Designing a nanobody against excinuclease ABC subunit C

How can a binder grip a surface that mixes exposed strand backbone, oily side chains and acidic glutamates? Polar groups need new partners when they leave water, while nonpolar groups need a close fit. This is the problem posed by a site on excinuclease ABC subunit C from Cytophagales, a DNA repair protein of which the sequence here may be one domain.

Target sequence: MDTFTVYILYSPTIDKFYIGYTSNIEQRLHFHNDSDKNKIWTKRGQPWEVFFTIQGLHKSQALKIEKYIKRMKSKKHIQELPNNPKSVEELKVKFR

Starting nanobody sequence: EVQLVESGGGLVQAGGSLRLSCVASGIDSNIYAIAWYRQPPGNERDWVATILTSTTSLADSVKGRFTVSRDNAKNTLYLQMNSLEPEDTATYYCWDRFNHIWGQGTLVTVSS

In silico complex, binder last:
Amino acid sequence: MDTFTVYILYSPTIDKFYIGYTSNIEQRLHFHNDSDKNKIWTKRGQPWEVFFTIQGLHKSQALKIEKYIKRMKSKKHIQELPNNPKSVEELKVKFR
Amino acid sequence: EVQLVESGGGLVQAGGSLRLSCVASGIDSNIYAIAWYRQPPGNERDWVATILTSTTSLADSVKGRFTVSRDNAKNTLYLQMNSLEPEDTATYYCWDRFNHIWGQGTLVTVSS
């Protein structure tokens, strides 16, 4: 039904992650990497590389998962999140 | 649909080398982020390496011995494995972090 995606981007330029959600990941990635249109702090980190996504979500589910990931305070925790794909499926169930 | 196919596995003596390939095919998708995993016999899959658009990372257990690269024109990712040890014996998988698609795996056996 819903086509929301939670996404994590990585910037090698500033060594930071960005977490967001969208109904159109390619448009959103283009925005973050657009040198003219991007007026938010992520401009400093261009170019952003896709690190990980979680697709096929309801909007409320995507919001909850995004908030959960943002509360991770450690770069190491975010880096390790995709290493166990079972953990990702557990998030989808937890916040269903 | 995106499909991933691994190849290059086989039997090799300790100290030897292998190069694994992961070929991606499917409808018109960019390959954003692919990771290599391995599953030793009787164990769970362990993360080995990741390549994003250009950024690479490797598990500590393989740093200095393995490298990862990509050829975007061929939609192919490579895992170069050098100085292989018996504990590297596993089925090696590639996994698309964007589409959540696994390949079927390729078996690597390292004999002592």
């Amino acid at each position: 039904m819903d086509t929301f995606t939670v996404y994590i981007l990585y910037s090698p330029t500033i060594d930071k992650f960005y977490i967001g959600y969208t109904s159109n990941i390619e448009q959103r990635l283009h925005f973050h990497n657009d040198s003219d249109k991007n007026k938010i702090w992520t401009k400093r980190g261009q170019p952003w590389e896709v690190f990980f996504t979680i697709q096929g979500l309801h909007k409320s589910q995507a919001l909850k998962i995004e908030k959960y990931i943002k509360r991770m305070k450690s770069k190491k925790h975010i880096q390790e999140l995709p290493n166990n794909p079972k953990s990702v499926e557990e998030l989808k169930v937890k916040f269903r | 649909e995106v499909q991933l196919v691994e190849s290059g596995g086989g039997l090799v003596q300790a100290g030897g080398s292998l190069r694994l390939s992961c070929v991606a095919s499917g409808i018109d998708s960019n390959i954003y982020a692919i990771a290599w995993y391995r599953q030793p016999p009787g164990n769970e899959r362990d993360w080995v390496a990741t390549i994003l658009t250009s950024t690479t990372s490797l598990a500590d257990s393989v740093k200095g011995r393995f490298t990862v690269s990509r050829d975007n024109a061929k939609n192919t990712l490579y895992l170069q494995m050098n100085s292989l040890e018996p504990e590297d014996t596993a089925t090696y998988y590639c996994w698309d972090r964007f589409n959540h698609i696994w390949g079927q795996g390729t078996l690597v056996t390292v004999s002592s």

All structures and binding effects below are model predictions, not experimental findings. Residues are numbered sequentially along each chain, without an antibody numbering scheme. Substitutions are always in the binder, and each design is compared with the parent sequence, meaning the best one so far.

1. Binder L52, in CDR2, rests against target Y10, E49 and F51. In CDR3, R97 hydrogen-bonds to the target F51 backbone and touches F51, F52 and P82, while F98 lies against target I25 and T53. After L52R, R97N and F98Y, does predicted binding go down? No, it stays about level, and the parent sequence is kept. R52 now bonds to the target F51 backbone, N97 bonds to target T53, and Y98 adds packing against target Q55. Other contacts disappear, including the bond from binder Y32 to target E26, so gains and losses may cancel.

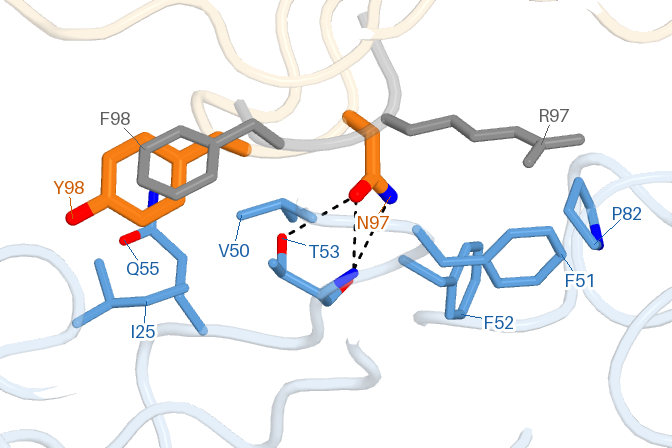
F98Y and R97N near target F51, F52, T53 and Q55, with old side chains gray, new ones orange and target residues blue. Only one of the repeated predictions is pictured each time, with dashes for its possible hydrogen bonds; the text goes by what most predictions agree on, which may be fewer bonds.

2. Binder T53, in CDR2, sits against target E49. What is the net effect of T53Y on predicted binding? A large loss, with no reliable placement of the binder on the target. A tyrosine ring may be too bulky for the space that threonine occupies.

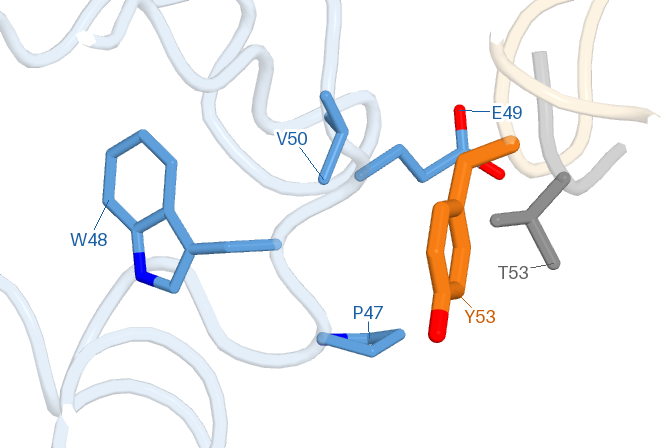
T53Y laid onto the earlier design's pose, near target P47, W48, E49 and V50.

3. Binder Y32, in CDR1, hydrogen-bonds to target E26 and covers L29 and V50. Does predicted binding survive Y32I intact? No, it weakens. I32 only grazes target V50, and although binder I31 picks up contact with target L29 and V50, CDR2 loses packing against target Y10 and E49. Isoleucine probably lacks the reach and broad face of the ring, and it has no hydroxyl to offer.

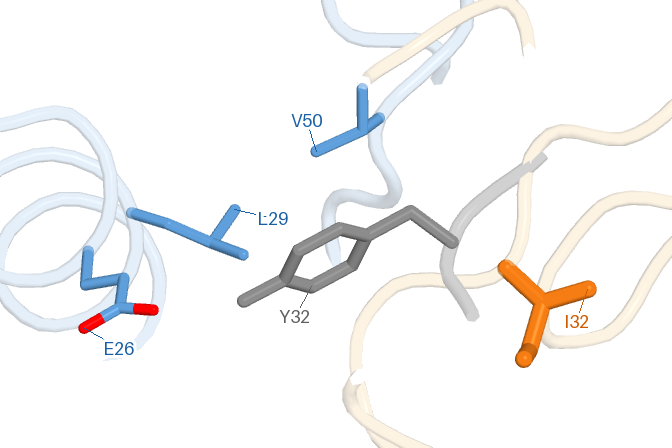
Y32I beside target E26, L29 and V50.

4. Binder S54, in CDR2, hydrogen-bonds to target E49 through both backbone and side chain. After S54D, does predicted binding go down? Yes, steeply, and no dependable complex emerges. The likely cause is that a hydrogen-bond donor gives way to a negative charge beside the negatively charged glutamate.

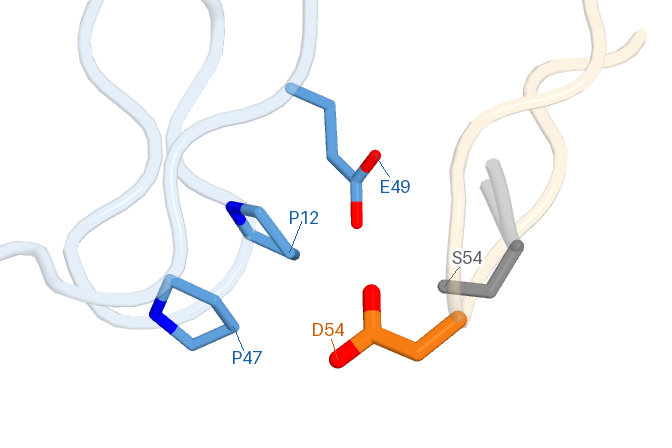
S54D near target P12, P47 and E49.

5. Binder L52 contacts target Y10, E49 and F51, T55 touches target Y10 and hydrogen-bonds to E49, and R97 bonds to the target F51 backbone. What is the net effect of L52W, T55V and R97I? A large predicted loss, leaving the binding position uncertain. Valine and isoleucine cannot make the old side-chain hydrogen bonds, and tryptophan may crowd the strand, but their effects cannot be separated.

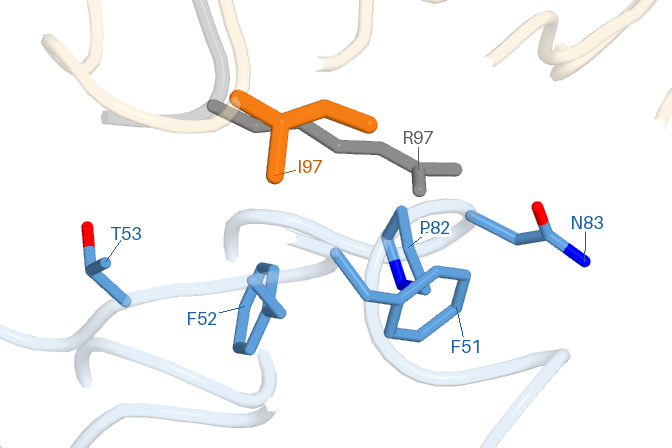
R97I near target F51, F52, T53 and P82.

6. Binder L52 and S54 both meet target E49, and R97 lies along target F51, F52 and P82. Does predicted binding survive L52R, S54Y and R97N intact? Yes, and it improves, making this design the parent sequence. R52 packs against target E49 and F51 and bonds to the F51 backbone. Y54 keeps the backbone bond to target E49 and lays its ring against P47 and E49. N97 touches target F52 and bonds to the backbone and side chain of target T53. Binder N30 also replaces Y32 as the partner of target E26. Design 1 shares R52 and N97 without a gain, which hints that the ring at 54 matters, though that design also differs at 98.

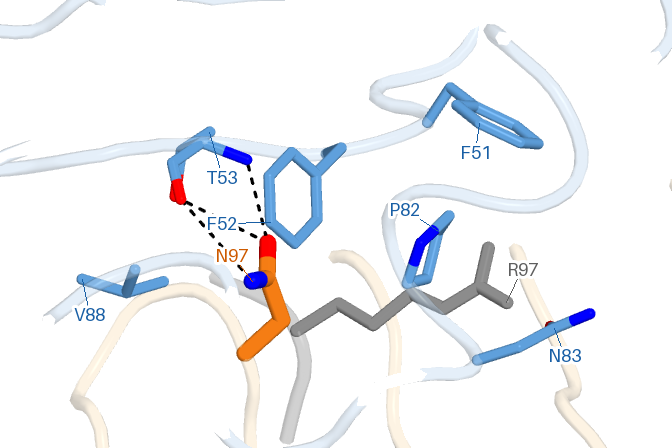
R97N near target F51, F52, T53 and P82.

7. Binder Y32 covers target L29 and V50, Y54 rests on target P47 and E49, and T55 touches target Y10 and P12 while bonding to E49. After Y32E, Y54H and T55V, does predicted binding go down? Yes, sharply, and the model finds no convincing arrangement. A charge facing an oily patch, a smaller ring and a missing threonine hydroxyl could each contribute.

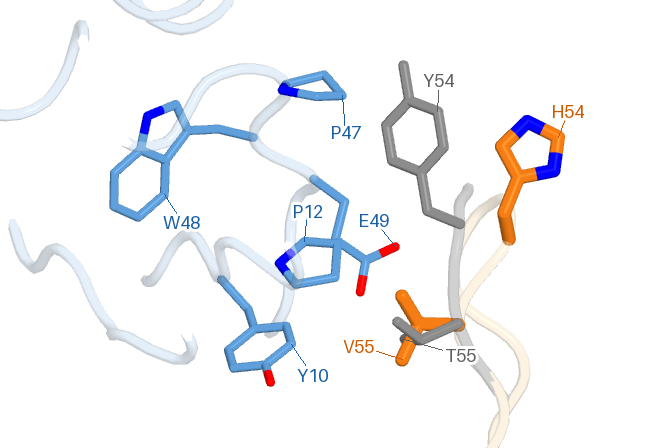
T55V and Y54H laid onto the earlier design's pose, near target Y10, P12, P47 and E49.

8. Binder F98 lies against target I25, T53 and Q55, with a backbone bond to Q55. What is the net effect of F98Y? A gain in predicted binding, and the substitution is carried forward. Y98 keeps the same contacts, while binder Y32 reaches target I25 and binder W95 reaches target V88. The added hydroxyl has no evident partner, so the benefit may come from better seating overall. This design differs from design 1 only by S54Y, which supports a contribution from Y54.

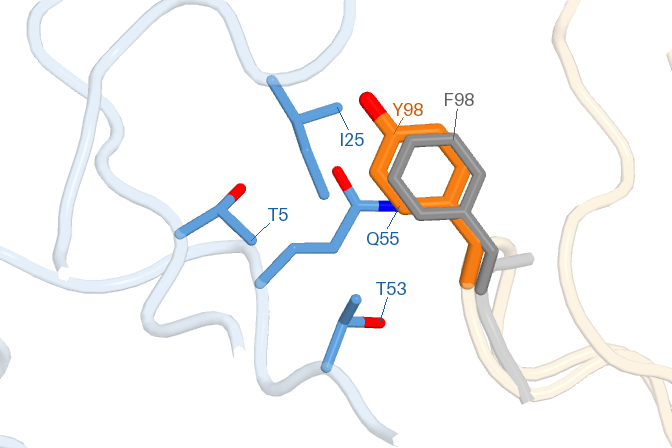
F98Y beside target T5, I25, T53 and Q55.

9. Binder N30, in CDR1, hydrogen-bonds to target E26. Does predicted binding survive N30D intact? No, it weakens. D30 makes no lasting contact, and binder Y32 and W95 lose their hold on target I25 and V88, respectively. Aspartate resembles asparagine in shape, but it lacks the amide donor and probably repels the glutamate.

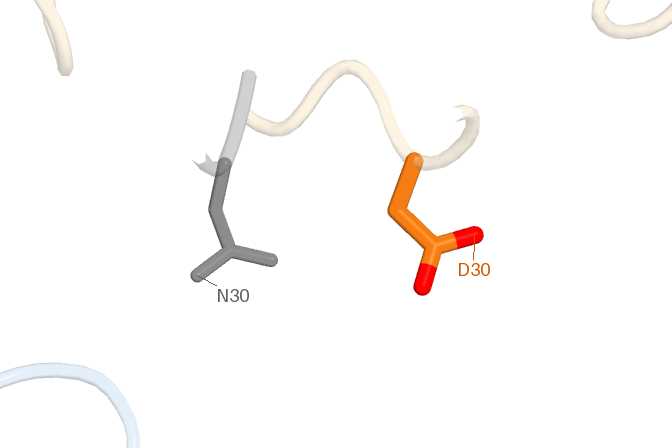
N30D, with the old binder laid onto the new pose and no target residue close enough to draw.

10. Binder N30 bonds to target E26, N97 bonds to target T53, and Y98 covers target I25, T53 and Q55. After N30I, N97G and Y98S, does predicted binding go down? Yes, by a wide margin, with no trustworthy model of the complex. Both amides and an aromatic ring vanish together, which plausibly removes too much of the interface, though no single substitution can be blamed.

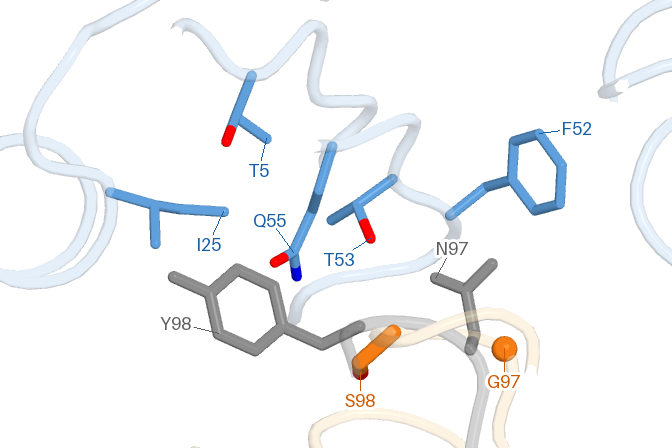
Y98S and N97G near target I25, F52, T53 and Q55.

11. Binder R52 lies along target E49 and F51 and bonds to the F51 backbone. What is the net effect of R52G? A large predicted loss, and the binder no longer settles into a clear position. Glycine offers no side chain for packing or bonding and may loosen CDR2. The starting leucine also supports a complex, so filling this space probably matters in addition to any charge.

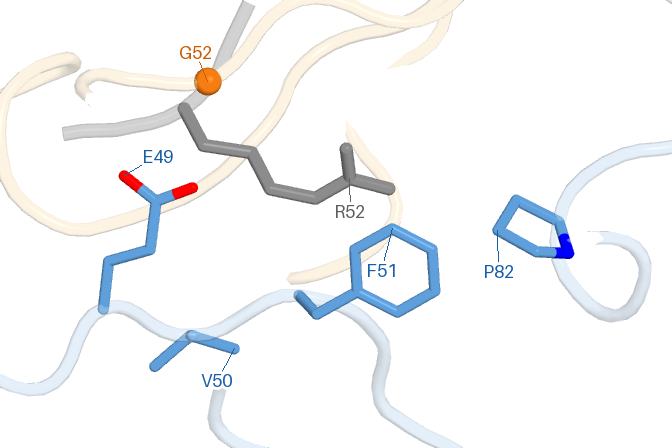
R52G near target E49, V50, F51 and P82.

12. Binder N97 touches target F52 and hydrogen-bonds to the backbone and side chain of target T53. Does predicted binding survive N97L intact? No, it weakens greatly. L97 packs against target F52 and P82 but cannot make the amide's bonds. Binder Y98 and H100 bond to target T53 instead, while contacts with target I25, Q55 and V88 are reduced. Since leucine is similar in size to asparagine, polar pairing with the strand appears to matter more here than oily contact.

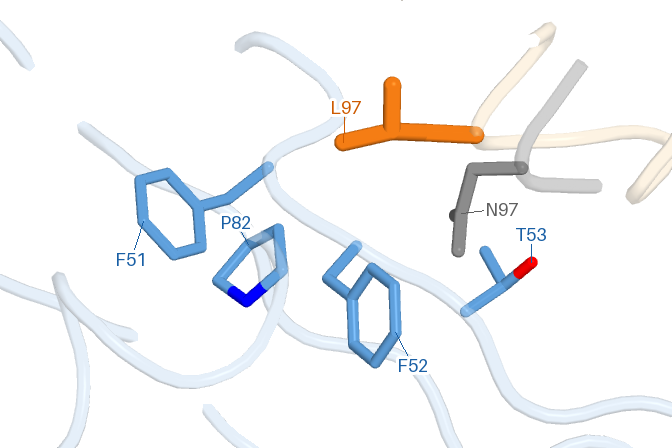
N97L beside target F51, F52, T53 and P82.

13. Binder N99, in CDR3, only brushes target Q55. After N99V, does predicted binding go down? Yes, markedly. V99 is just as peripheral, so its own contacts do not explain the result. However, binder N97 loses its bond to the target T53 backbone, and neighboring contacts rearrange much as in design 12. The branched valine may alter the shape of the loop.

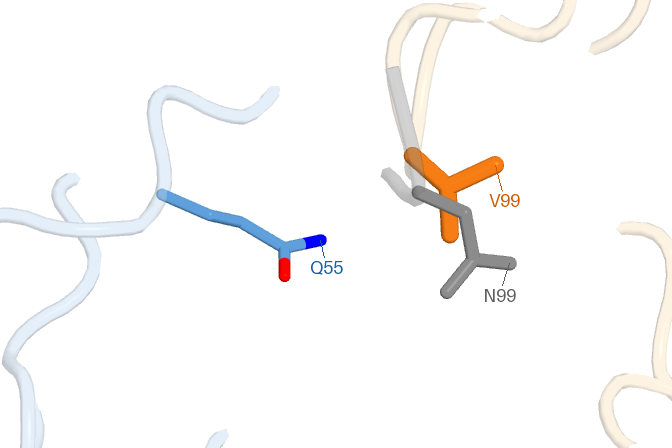
N99V near target Q55.

14. Binder Y32 covers target I25, L29 and V50, A33 grazes target V50 and F51, and R52 bonds to the target F51 backbone. What is the net effect of Y32E, A33T and R52Y? A large loss in predicted binding, with the nanobody docked differently. E32 skims target T3, Q55 and G56, T33 meets target G56, and Y52 bonds to target E89. These contacts apparently cannot replace the original ones, and the cause of the shift is not isolated.

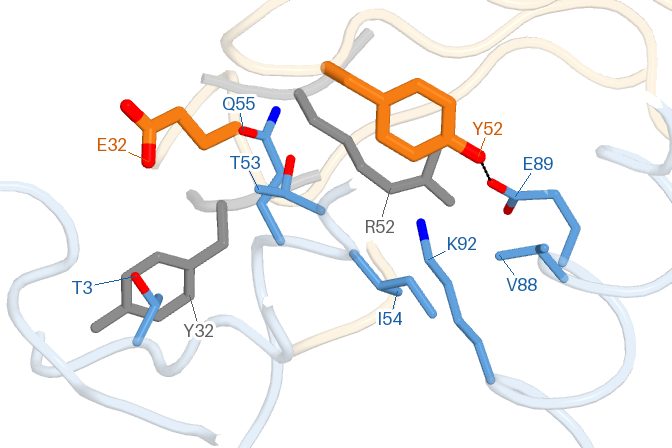
R52Y and Y32E, with the old binder laid onto the new pose, near target T3, Q55 and E89.

15. Binder H100, in CDR3, rests against target V88. Does predicted binding survive H100N intact? Yes, and it improves, so this design becomes the parent sequence. N100 makes only faint contact with target V88 and E89, which does not account for the gain. A smaller polar residue may simply fit this edge more comfortably.

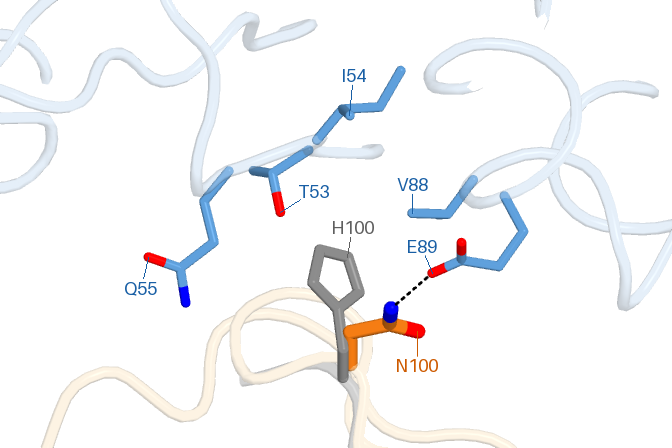
H100N near target Q55, V88 and E89.

16. Binder N30 now only grazes target E26, L58 in CDR2 has no consistent contact, and N99 brushes target Q55. After N30R, L58Y and N99R, does predicted binding go down? No, it stays about level, and the parent sequence is unchanged. Both arginines remain marginal and Y58 finds no steady partner, although binder Y32 bonds to target E26 and binder N100 packs against target V88. Positive charge near the glutamate seems to add little without close contact.

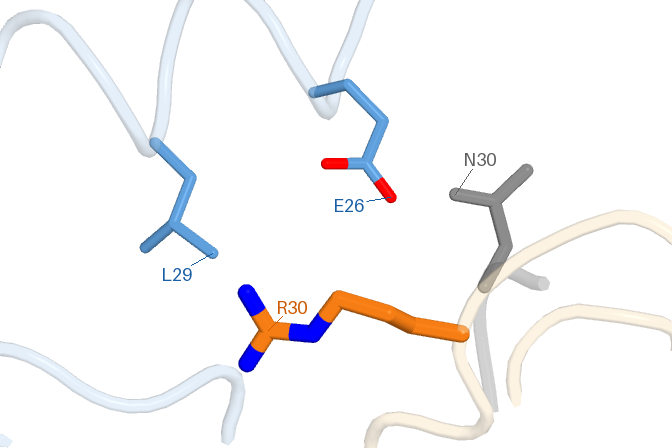
N30R near target E26 and L29.

17. Binder N30 and T53 lightly touch target E26 and E49, respectively, while Y98 covers target I25, T53 and Q55. What is the net effect of N30S, T53S and Y98F? A large predicted loss. The serines remain peripheral, F98 no longer packs against target T53, and binder Y32 loses target I25. Reversing the substitution from design 8 probably contributes, but these modest contact changes do not fully explain so large a drop.

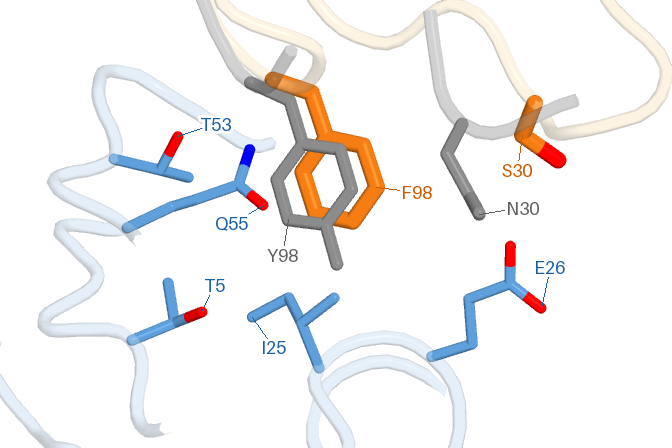
Y98F and N30S near target I25, E26, T53 and Q55.

The best design overall is design 15, which carries L52R, S54Y, R97N, F98Y and H100N. It is predicted to bind far better than the starting nanobody, with a confidently modelled interface.

Final nanobody sequence: EVQLVESGGGLVQAGGSLRLSCVASGIDSNIYAIAWYRQPPGNERDWVATIRTYTTSLADSVKGRFTVSRDNAKNTLYLQMNSLEPEDTATYYCWDNYNNIWGQGTLVTVSS

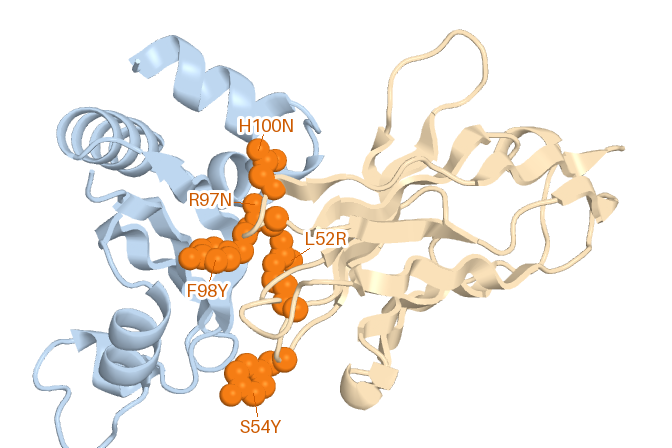
The final complex, with the target pale blue, the binder pale orange and side chains that differ from the start as orange spheres.

What does this target want from a binder? The predictions favor hydrogen bonding along the target strand from E49 to Q55, flanked by aromatic packing. Binder position 52 needs a substantial side chain, with arginine reaching the target F51 backbone. Binder T55 offers a hydroxyl to target E49, and N97 offers an amide to target T53. Tyrosines suit binder position 32 over target I25, L29 and V50, position 54 over target P47 and E49, and position 98 over target I25, T53 and Q55. Binder W95 covers target F52 and V88, while framework residues Y37, R45, W47 and W102, never varied here, meet target P82, N83 and P85. At the rim, the predictions favor asparagine over histidine at binder position 100.

They disfavor acidic residues at binder positions 30 and 54, which face target glutamates, as well as a bulky ring at 53, glycine at 52 and loss of the ring at 32. Leucine at 97 and valine at 99 are also costly in the models, and the latter shows that a residue with almost no target contact can still matter.